Interviewer: The target is a proteophosphoglycan from Gammaproteobacteria, or possibly one domain of it: MNLSELEKLLKNQKQAPVELWNPPYCGEMDMLLKSDGSWWHQGSPILRHNLVKLFSRIIKKESEKYFLVTPVEKFAIQVEDAPFLAIDFQQVEDKQQPNPWLVFETNVGDLVQLNQKHALVLKAAPANSDTQQPYIQVRANLEAKLARSVFYHLVELGEIYQKNNQQRLRVPSGSYWFDLGAIE

The starting binder is a nanobody: QVQLQESGGGLVQAGGSLRLSCAVSGSISSQIKVGWYRQAPGKQREFVASIKGGDKINYRDSVKGRFTISRDNAKNTVYLQMNSLKPEDTAVYYCNAIVFSGGESYSFRSYWGQGTQVTVSS

Backbone model:
Amino acid sequence: MNLSELEKLLKNQKQAPVELWNPPYCGEMDMLLKSDGSWWHQGSPILRHNLVKLFSRIIKKESEKYFLVTPVEKFAIQVEDAPFLAIDFQQVEDKQQPNPWLVFETNVGDLVQLNQKHALVLKAAPANSDTQQPYIQVRANLEAKLARSVFYHLVELGEIYQKNNQQRLRVPSGSYWFDLGAIE
Amino acid sequence: QVQLQESGGGLVQAGGSLRLSCAVSGSISSQIKVGWYRQAPGKQREFVASIKGGDKINYRDSVKGRFTISRDNAKNTVYLQMNSLKPEDTAVYYCNAIVFSGGESYSFRSYWGQGTQVTVSS
Repeated sequence: MNLSELEKLLKNQKQAPVELWNPPYCGEMDMLLKSDGSWWHQGSPILRHNLVKLFSRIIKKESEKYFLVTPVEKFAIQVEDAPFLAIDFQQVEDKQQPNPWLVFETNVGDLVQLNQKHALVLKAAPANSDTQQPYIQVRANLEAKLARSVFYHLVELGEIYQKNNQQRLRVPSGSYWFDLGAIE
Repeated sequence: QVQLQESGGGLVQAGGSLRLSCAVSGSISSQIKVGWYRQAPGKQREFVASIKGGDKINYRDSVKGRFTISRDNAKNTVYLQMNSLKPEDTAVYYCNAIVFSGGESYSFRSYWGQGTQVTVSS
């Protein structure tokens, strides 16, 4: 299936959660989601931002594999790290909270409030098990990797704290605190 | 390497003032913030204040309005002006700098000064 056929299929698609769809597997699509947030089809970048946003709504992750899913077809795609990239965040004041909320923006336009439901976690990246890298939960089991510059700005808001005689950094969002990792 | 040297601690009566200084030297191109922490005997080291870029300032709630952090970029020195001191402010005060590691990792390091004793008598 080419991009034009997929776009036509999705253009008038009424909204439904992809978790409700269980279509047959129809093979691999030559689609690569790179760690820099760019989408590549058949070796060429998809330059139409609206198209990337459209396809981003139908990503499903099953058993560490990624798919684009419609009501009738499921295609395997390749994802280098995470399907989304957090490219910015803002501090949103809330008088009922001791700290501002941190609200992240993804490369595909998601806005995600950092809280207990959408937590920040440090874990090994797929290509490098020796280092911890920061991810946020966007929806279902899909995550966004934090861009390095976004993480650096996040660290600016943090404070050092002691845990089990180890120095670590943490940052607040609302009433919650999130670990940013051990101090070297 | 970043090196931090603190000065300005001492003994002061409650209600008095002290100014702590932290001279920052070494490679500072990747340095992102400087802060003050303190540790009383038998307690965990705790955050007091931090400054980045001269205008991104944070304080521990218990010191807001009494302590002021500032930075002299020409001298690479960070100051902590402590006014209206209370016996509960008694601690060893440490200067800290956070520096991001190079490369593709999301690593960072901190550097600590030797600490300076502040004692507030009643």

Where does it sit?

Designer: Its CDR3 loop lies along the target helix carrying R148, F151 and V155 and reaches the terminal E184. CDR1 and CDR2 meet the target around E156 and G158, and the framework rests against the strand containing I160. Numbering is sequential along each chain, not an antibody scheme, and every residue named above 122 is the target's. Everything said here about structures and binding comes from computed predictions, not measurements.

Interviewer: The first step is G103R in CDR3, where the glycine backbone hydrogen-bonds to target R148. What happens?

Designer: It is predicted to improve binding and is kept. The arginine only grazes R148, while binder F108 trades contact with V155 for G181. These contacts don't explain the gain.

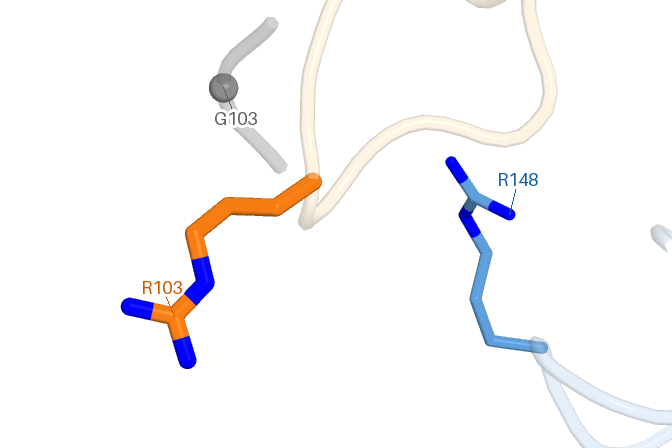
G103R beside target R148, with the old residue in gray, the new one in orange and the target in blue. Here and below, any dashes link polar atoms that lie close in one sampled model; only those that persist from model to model count as bonds in the text.

Interviewer: Next come F100R and S107R in CDR3. F100 rests on target Y152 and V155, and S107 hydrogen-bonds to E184.

Designer: The modelled interaction gets stronger, and both carry forward. R100 stays against Y152, while R107 forms a salt bridge with E184 and a backbone hydrogen bond to Y152. Positive charge plausibly suits the target's acidic end, but neither substitution can be credited alone.

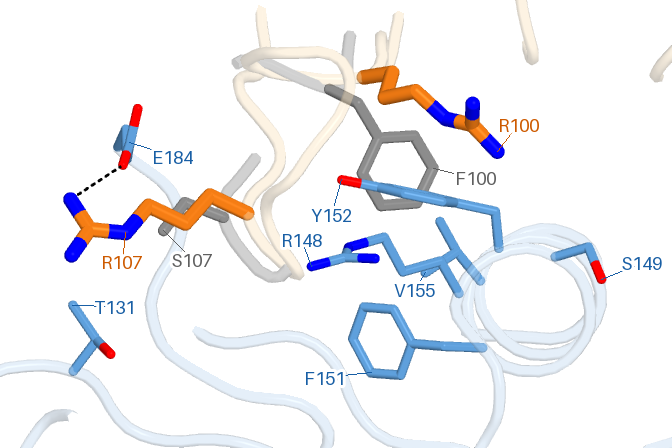
F100R and S107R with target residues including Y152, V155 and E184.

Interviewer: What about F108V? That CDR3 ring touches target F151, V155, L169 and the stretch from L180 to I183, and its backbone bonds to E184.

Designer: This design is predicted to bind more tightly and becomes the best design so far. Valine keeps the backbone bond and touches Y152, V155 and I183. A compact hydrophobic group may fit more comfortably here, despite reaching less of the target.

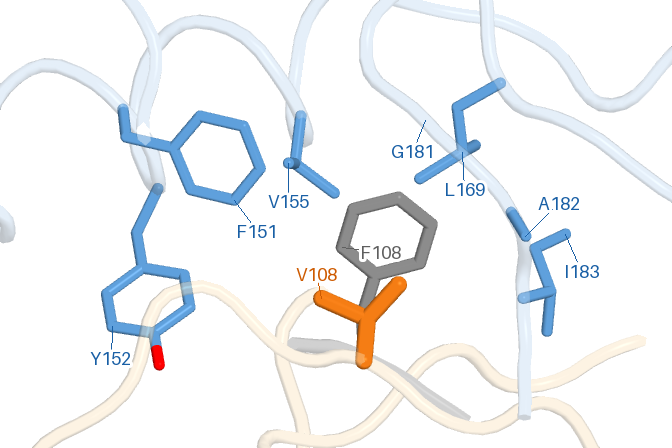
F108V among target F151, Y152, V155, L169 and I183.

Interviewer: And Y106F with S110L, both in CDR3? Y106 nestles among target Q133, P134, R148 and F151 and hydrogen-bonds to the L146 backbone. S110 only skims I160, Q167, I183 and E184.

Designer: The pair is predicted to be very harmful and is dropped. F106 occupies the same pocket without the bond to L146. L110 presses on I160 and I183, and framework Y37 loses its hold on I160. The missing hydroxyl, crowding by leucine, or both could be responsible.

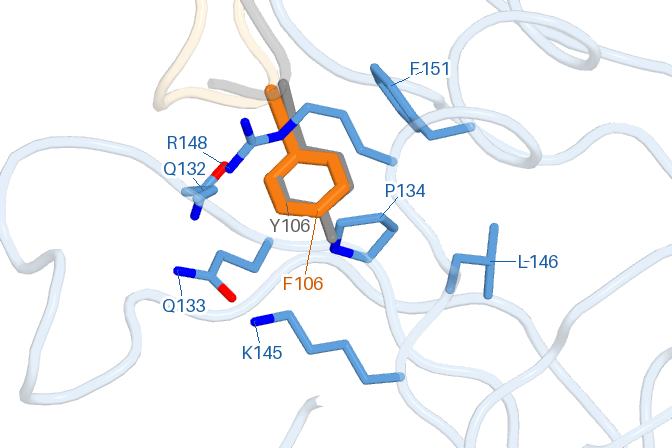
Y106F among target Q133, P134, L146, R148 and F151.

Interviewer: S105K replaces a CDR3 serine whose backbone hydrogen-bonds to target Y152. How does it fare?

Designer: Predicted binding is about the same, so serine stays. Lysine leans on R148 instead of bonding to Y152, perhaps an even trade.

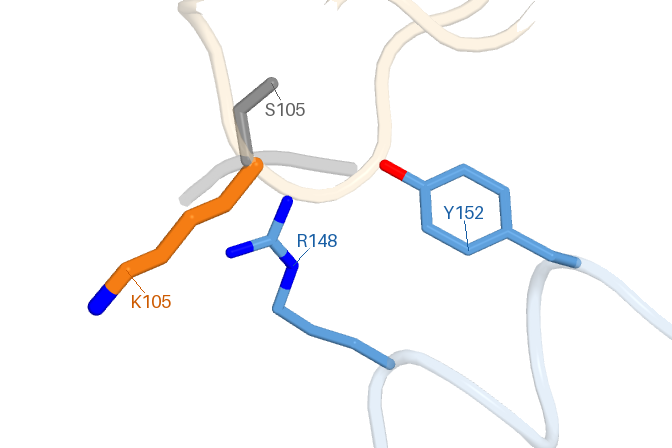
S105K beside target R148 and Y152.

Interviewer: In the same loop, S101 hydrogen-bonds to target E184. What does S101R do?

Designer: It is predicted to be harmless but no help, and isn't kept. Arginine forms a salt bridge with E184, which may add little because binder R107 and R109 already pair with that residue.

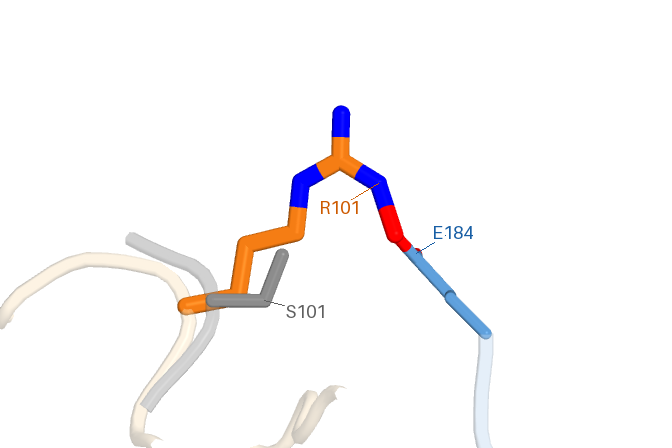
S101R beside target E184.

Interviewer: The next step combines S50D in CDR2 with S101R, Y106V and R109Y. S50 brushes target E156, Y106 fills its pocket, and S101 and R109 engage E184.

Designer: The modelled interaction gets weaker, and none is adopted. V106 reaches only F151, R101 has no stable contact, and Y109 touches E184 without a salt bridge. With acidic D50 nearby, binder K52 and K56 lose their salt bridges to E156. The emptier pocket and the lost charge pairs are both plausible causes.

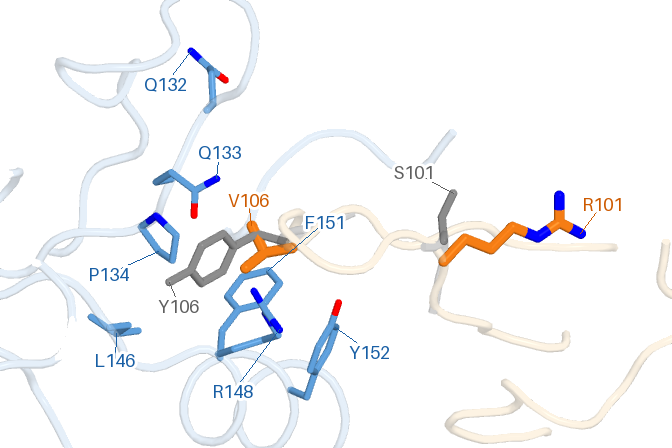
Y106V and S101R with target residues including P134, R148 and F151.

Interviewer: What of K33R in CDR1? The lysine lies against target E156 and hydrogen-bonds to the backbones of V155, E156 and G158.

Designer: It is predicted to impair binding greatly, so lysine stays. Of those bonds, arginine keeps only the one to G158, and the CDR2 salt bridges to E156 disappear too. Lysine's compact charged tip probably fits the carbonyls at the helix end in a way arginine's broad, flat group cannot.

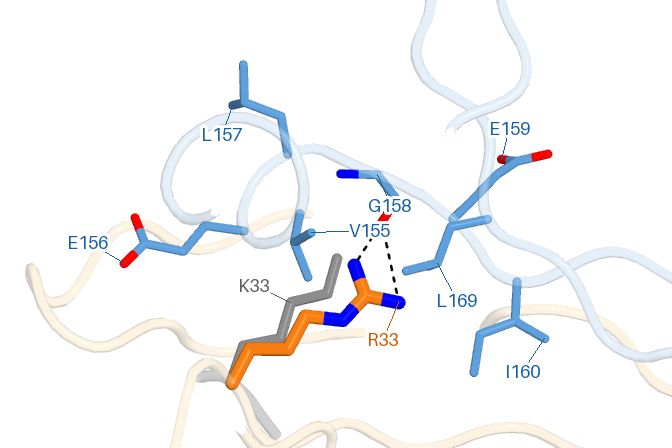
K33R beside target V155, E156 and G158.

Interviewer: And S110E, at the serine that skims target I160, Q167, I183 and E184?

Designer: The design is predicted to bind far more weakly and is set aside. Glutamate gains no firm contact, and Y37 loses I160, as it did in the step with leucine. A larger residue here may disturb the framework contact, and E184 may also repel the negative charge.

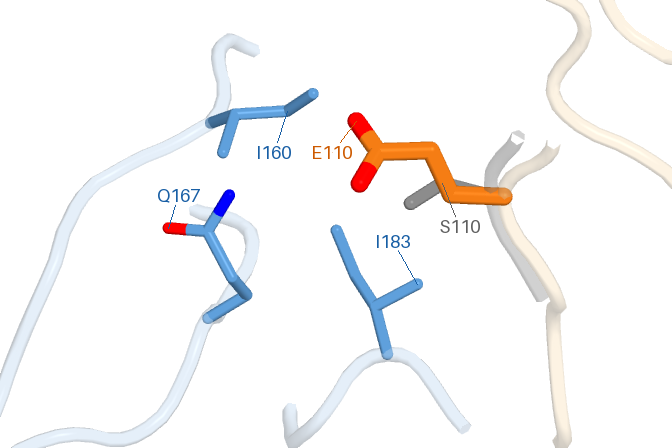
S110E near target I160, Q167 and I183.

Interviewer: Now K52R and I57T in CDR2 come with S105P and S110A. K52 forms a salt bridge with target E156, I57 has no lasting contact, S105 bonds to Y152, and S110 sits loosely near I183.

Designer: Together they are predicted to be helpful, giving a new best design so far. R52 keeps the salt bridge, though K56 loses its own, and T57 stays out of contact. P105 rests on R148, A110 meets I183, and Y106 adds contacts with K145, A147 and Y152. Proline may steady the loop and alanine may suit a tight space, but their contributions can't be separated from the rest.

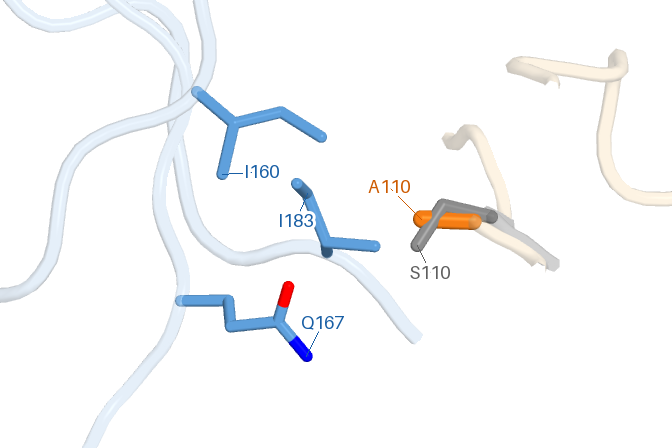
S110A near target I160, Q167 and I183.

Interviewer: V108F restores the starting residue where valine touches target Y152 and V155. What happens in this setting?

Designer: It is predicted to impair binding, so valine remains. The ring adds F151 and I183, but Y106 loses its newly gained contacts. Bulk here may unsettle the loop, which agrees with the earlier preference for valine.

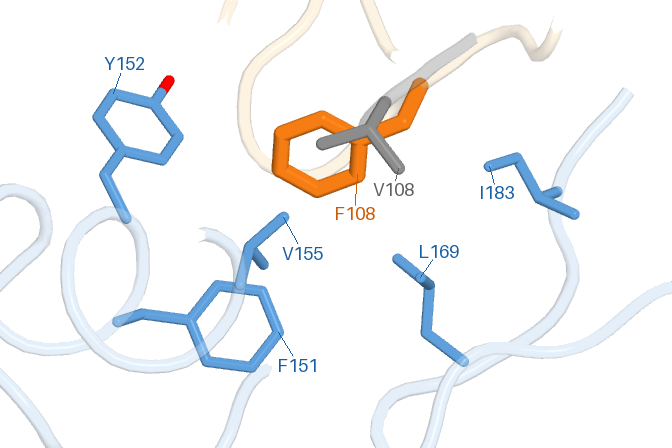
V108F among target F151, Y152, V155 and I183.

Interviewer: How about R107G, at the arginine paired with target E184?

Designer: The modelled interaction is essentially unchanged, and arginine is retained. The salt bridge goes, while the glycine backbone bonds to Y152. That bridge seems dispensable, or else small loop adjustments make up for it.

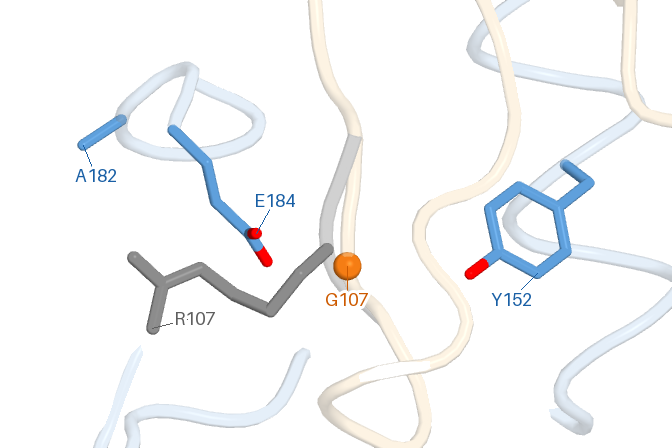
R107G with target Y152, A182 and E184.

Interviewer: R109 now only brushes target I183 and E184. What does R109I do?

Designer: It is predicted to be neutral and isn't carried forward. Isoleucine lies against E184, but this side chain probably contributes little either way.

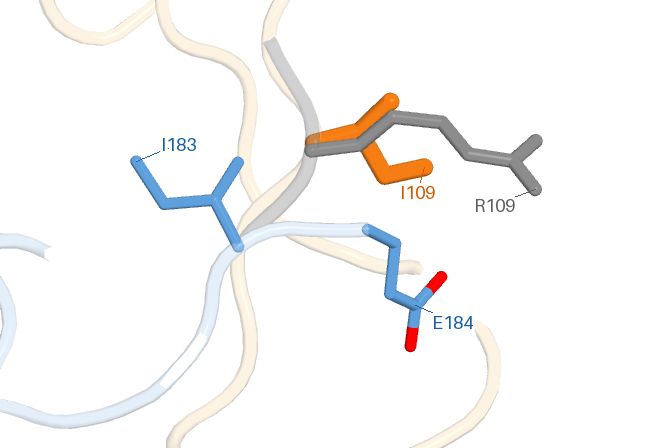
R109I beside target I183 and E184.

Interviewer: Then come R100K, Y106H, V108G and R109N together. R100 touches target Y152, Y106 fills its pocket, V108 meets Y152 and V155, and R109 lies near E184.

Designer: The modelled interaction gets much weaker, and all are discarded. K100 still touches Y152, and N109 remains peripheral. H106 keeps the L146 bond but covers less of the pocket, while G108 loses both the hydrophobic contacts and the backbone bond to E184. The losses at 106 and 108 are the likeliest causes, though neither is isolated.

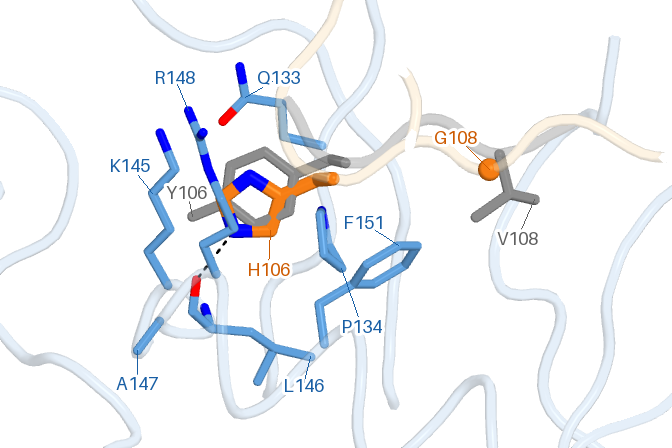
Y106H and V108G with target residues including P134, L146, R148 and F151.

Interviewer: What about R107K, again at the partner of target E184?

Designer: Predicted binding hardly moves, and the best design so far stands. Lysine makes only glancing contact with F151, Y152 and E184. As with glycine, losing the salt bridge appears to cost little.

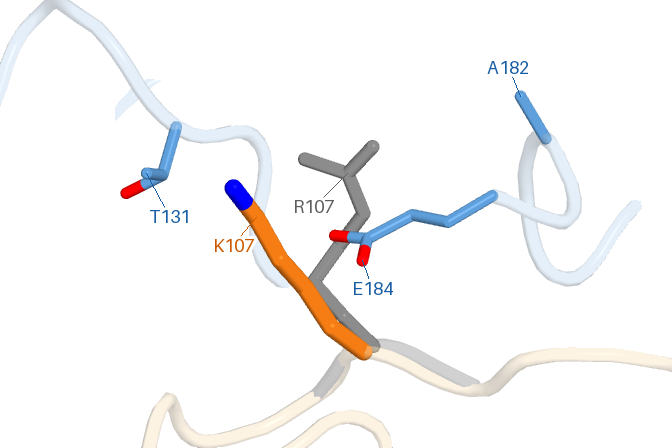
R107K with target T131, A182 and E184.

Interviewer: Next is I32M in CDR1 with Y106D. I32 lies on target V155 and E156, and Y106 sits between P134 and the helix.

Designer: This pair is predicted to be harmful and is left behind. M32 makes no steady contact. D106 forms a salt bridge with R148 but gives up Q133, P134 and the stretch from K145 to A147. The new charge pair apparently cannot repay what is lost across these positions.

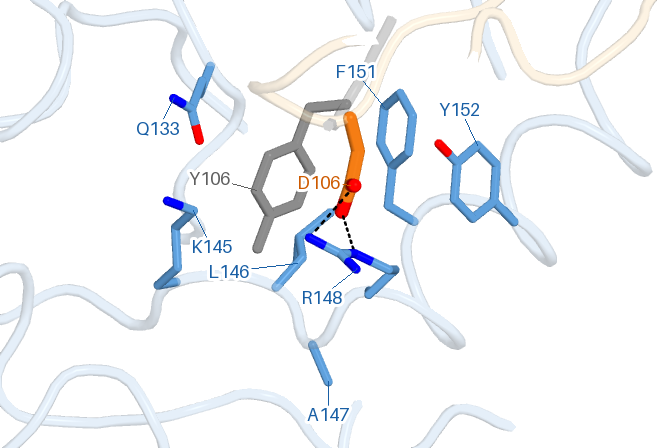
Y106D among target residues including R148, F151 and Y152.

Interviewer: And V108S with A110K? The valine touches target Y152 and V155, and the alanine touches I183.

Designer: The result is predicted to bind much more weakly, so neither is kept. S108 makes backbone bonds to A182 and E184, and K110 bonds to Q167, but the whole nanobody shifts and K33 loses its bonds to V155 and E156. The new local contacts may come at the expense of the overall fit.

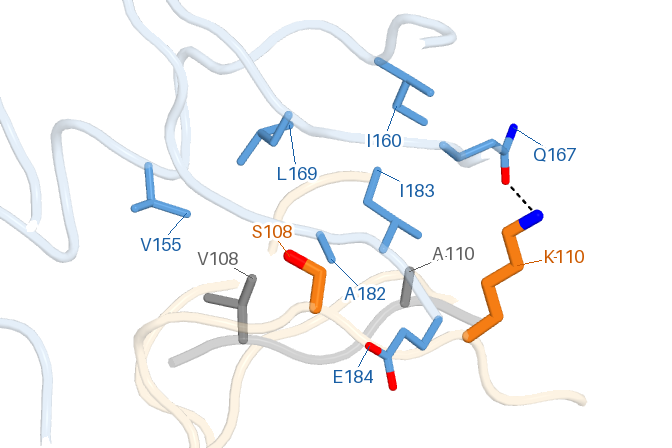
V108S and A110K with target V155, Q167, A182, I183 and E184.

Interviewer: What do R52L and R100F do? R52 pairs with target E156, and R100 leans on Y152.

Designer: They are predicted to impair binding, and both arginines stay. L52 touches E156 without a salt bridge. F100 adds V155, while binder I32 loses V155 and E156. The lost charge pair or displacement of I32 could account for it.

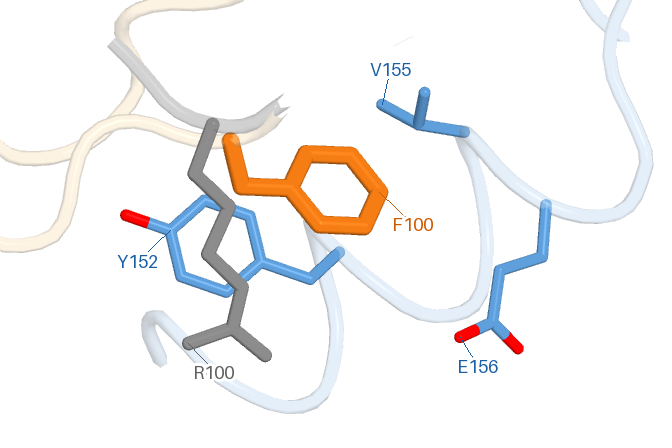
R100F beside target Y152, V155 and E156.

Interviewer: Which design comes out best overall?

Designer: The one carrying K52R, I57T, F100R, G103R, S105P, S107R, F108V and S110A. It is predicted to bind far more tightly than the start, with a confidently modelled interface. Its sequence is: QVQLQESGGGLVQAGGSLRLSCAVSGSISSQIKVGWYRQAPGKQREFVASIRGGDKTNYRDSVKGRFTISRDNAKNTVYLQMNSLKPEDTAVYYCNAIVRSGREPYRVRAYWGQGTQVTVSS

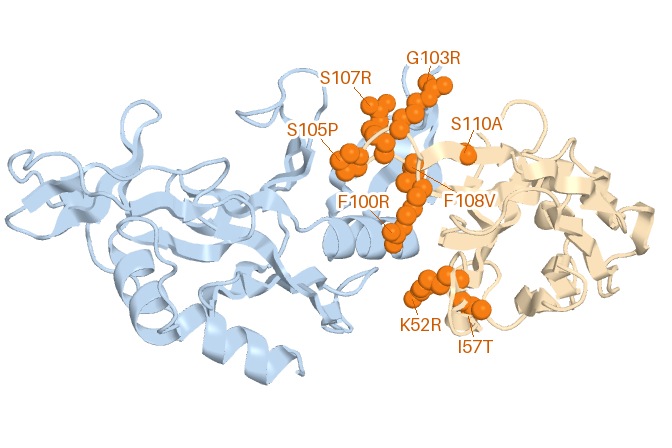
The final complex, with the target in pale blue, the binder in pale orange and side chains that differ from the start as orange spheres.

Interviewer: So what does this target want from a binder?

Designer: The predictions favor lysine at binder position 33, bonding to the backbone at the end of the target helix, with framework Y37 and W112 against target I160. They favor tyrosine at 106, filling the pocket by P134 and F151 and bonding to L146, although its replacements all come with other substitutions. Valine suits 108, a small residue such as alanine suits 110, and a positive residue at 52 probably suits target E156. The side chains at 101, 105, 107 and 109 look more forgiving, and extra salt bridges to E184 seem to bring little.

They disfavor arginine at 33, phenylalanine at 108 and glutamate at 110. Less certainly, they also disfavor glycine or serine at 108 and other large residues at 110. Throughout, the predictions favor preserving the fit of the anchoring residues over simply adding contacts.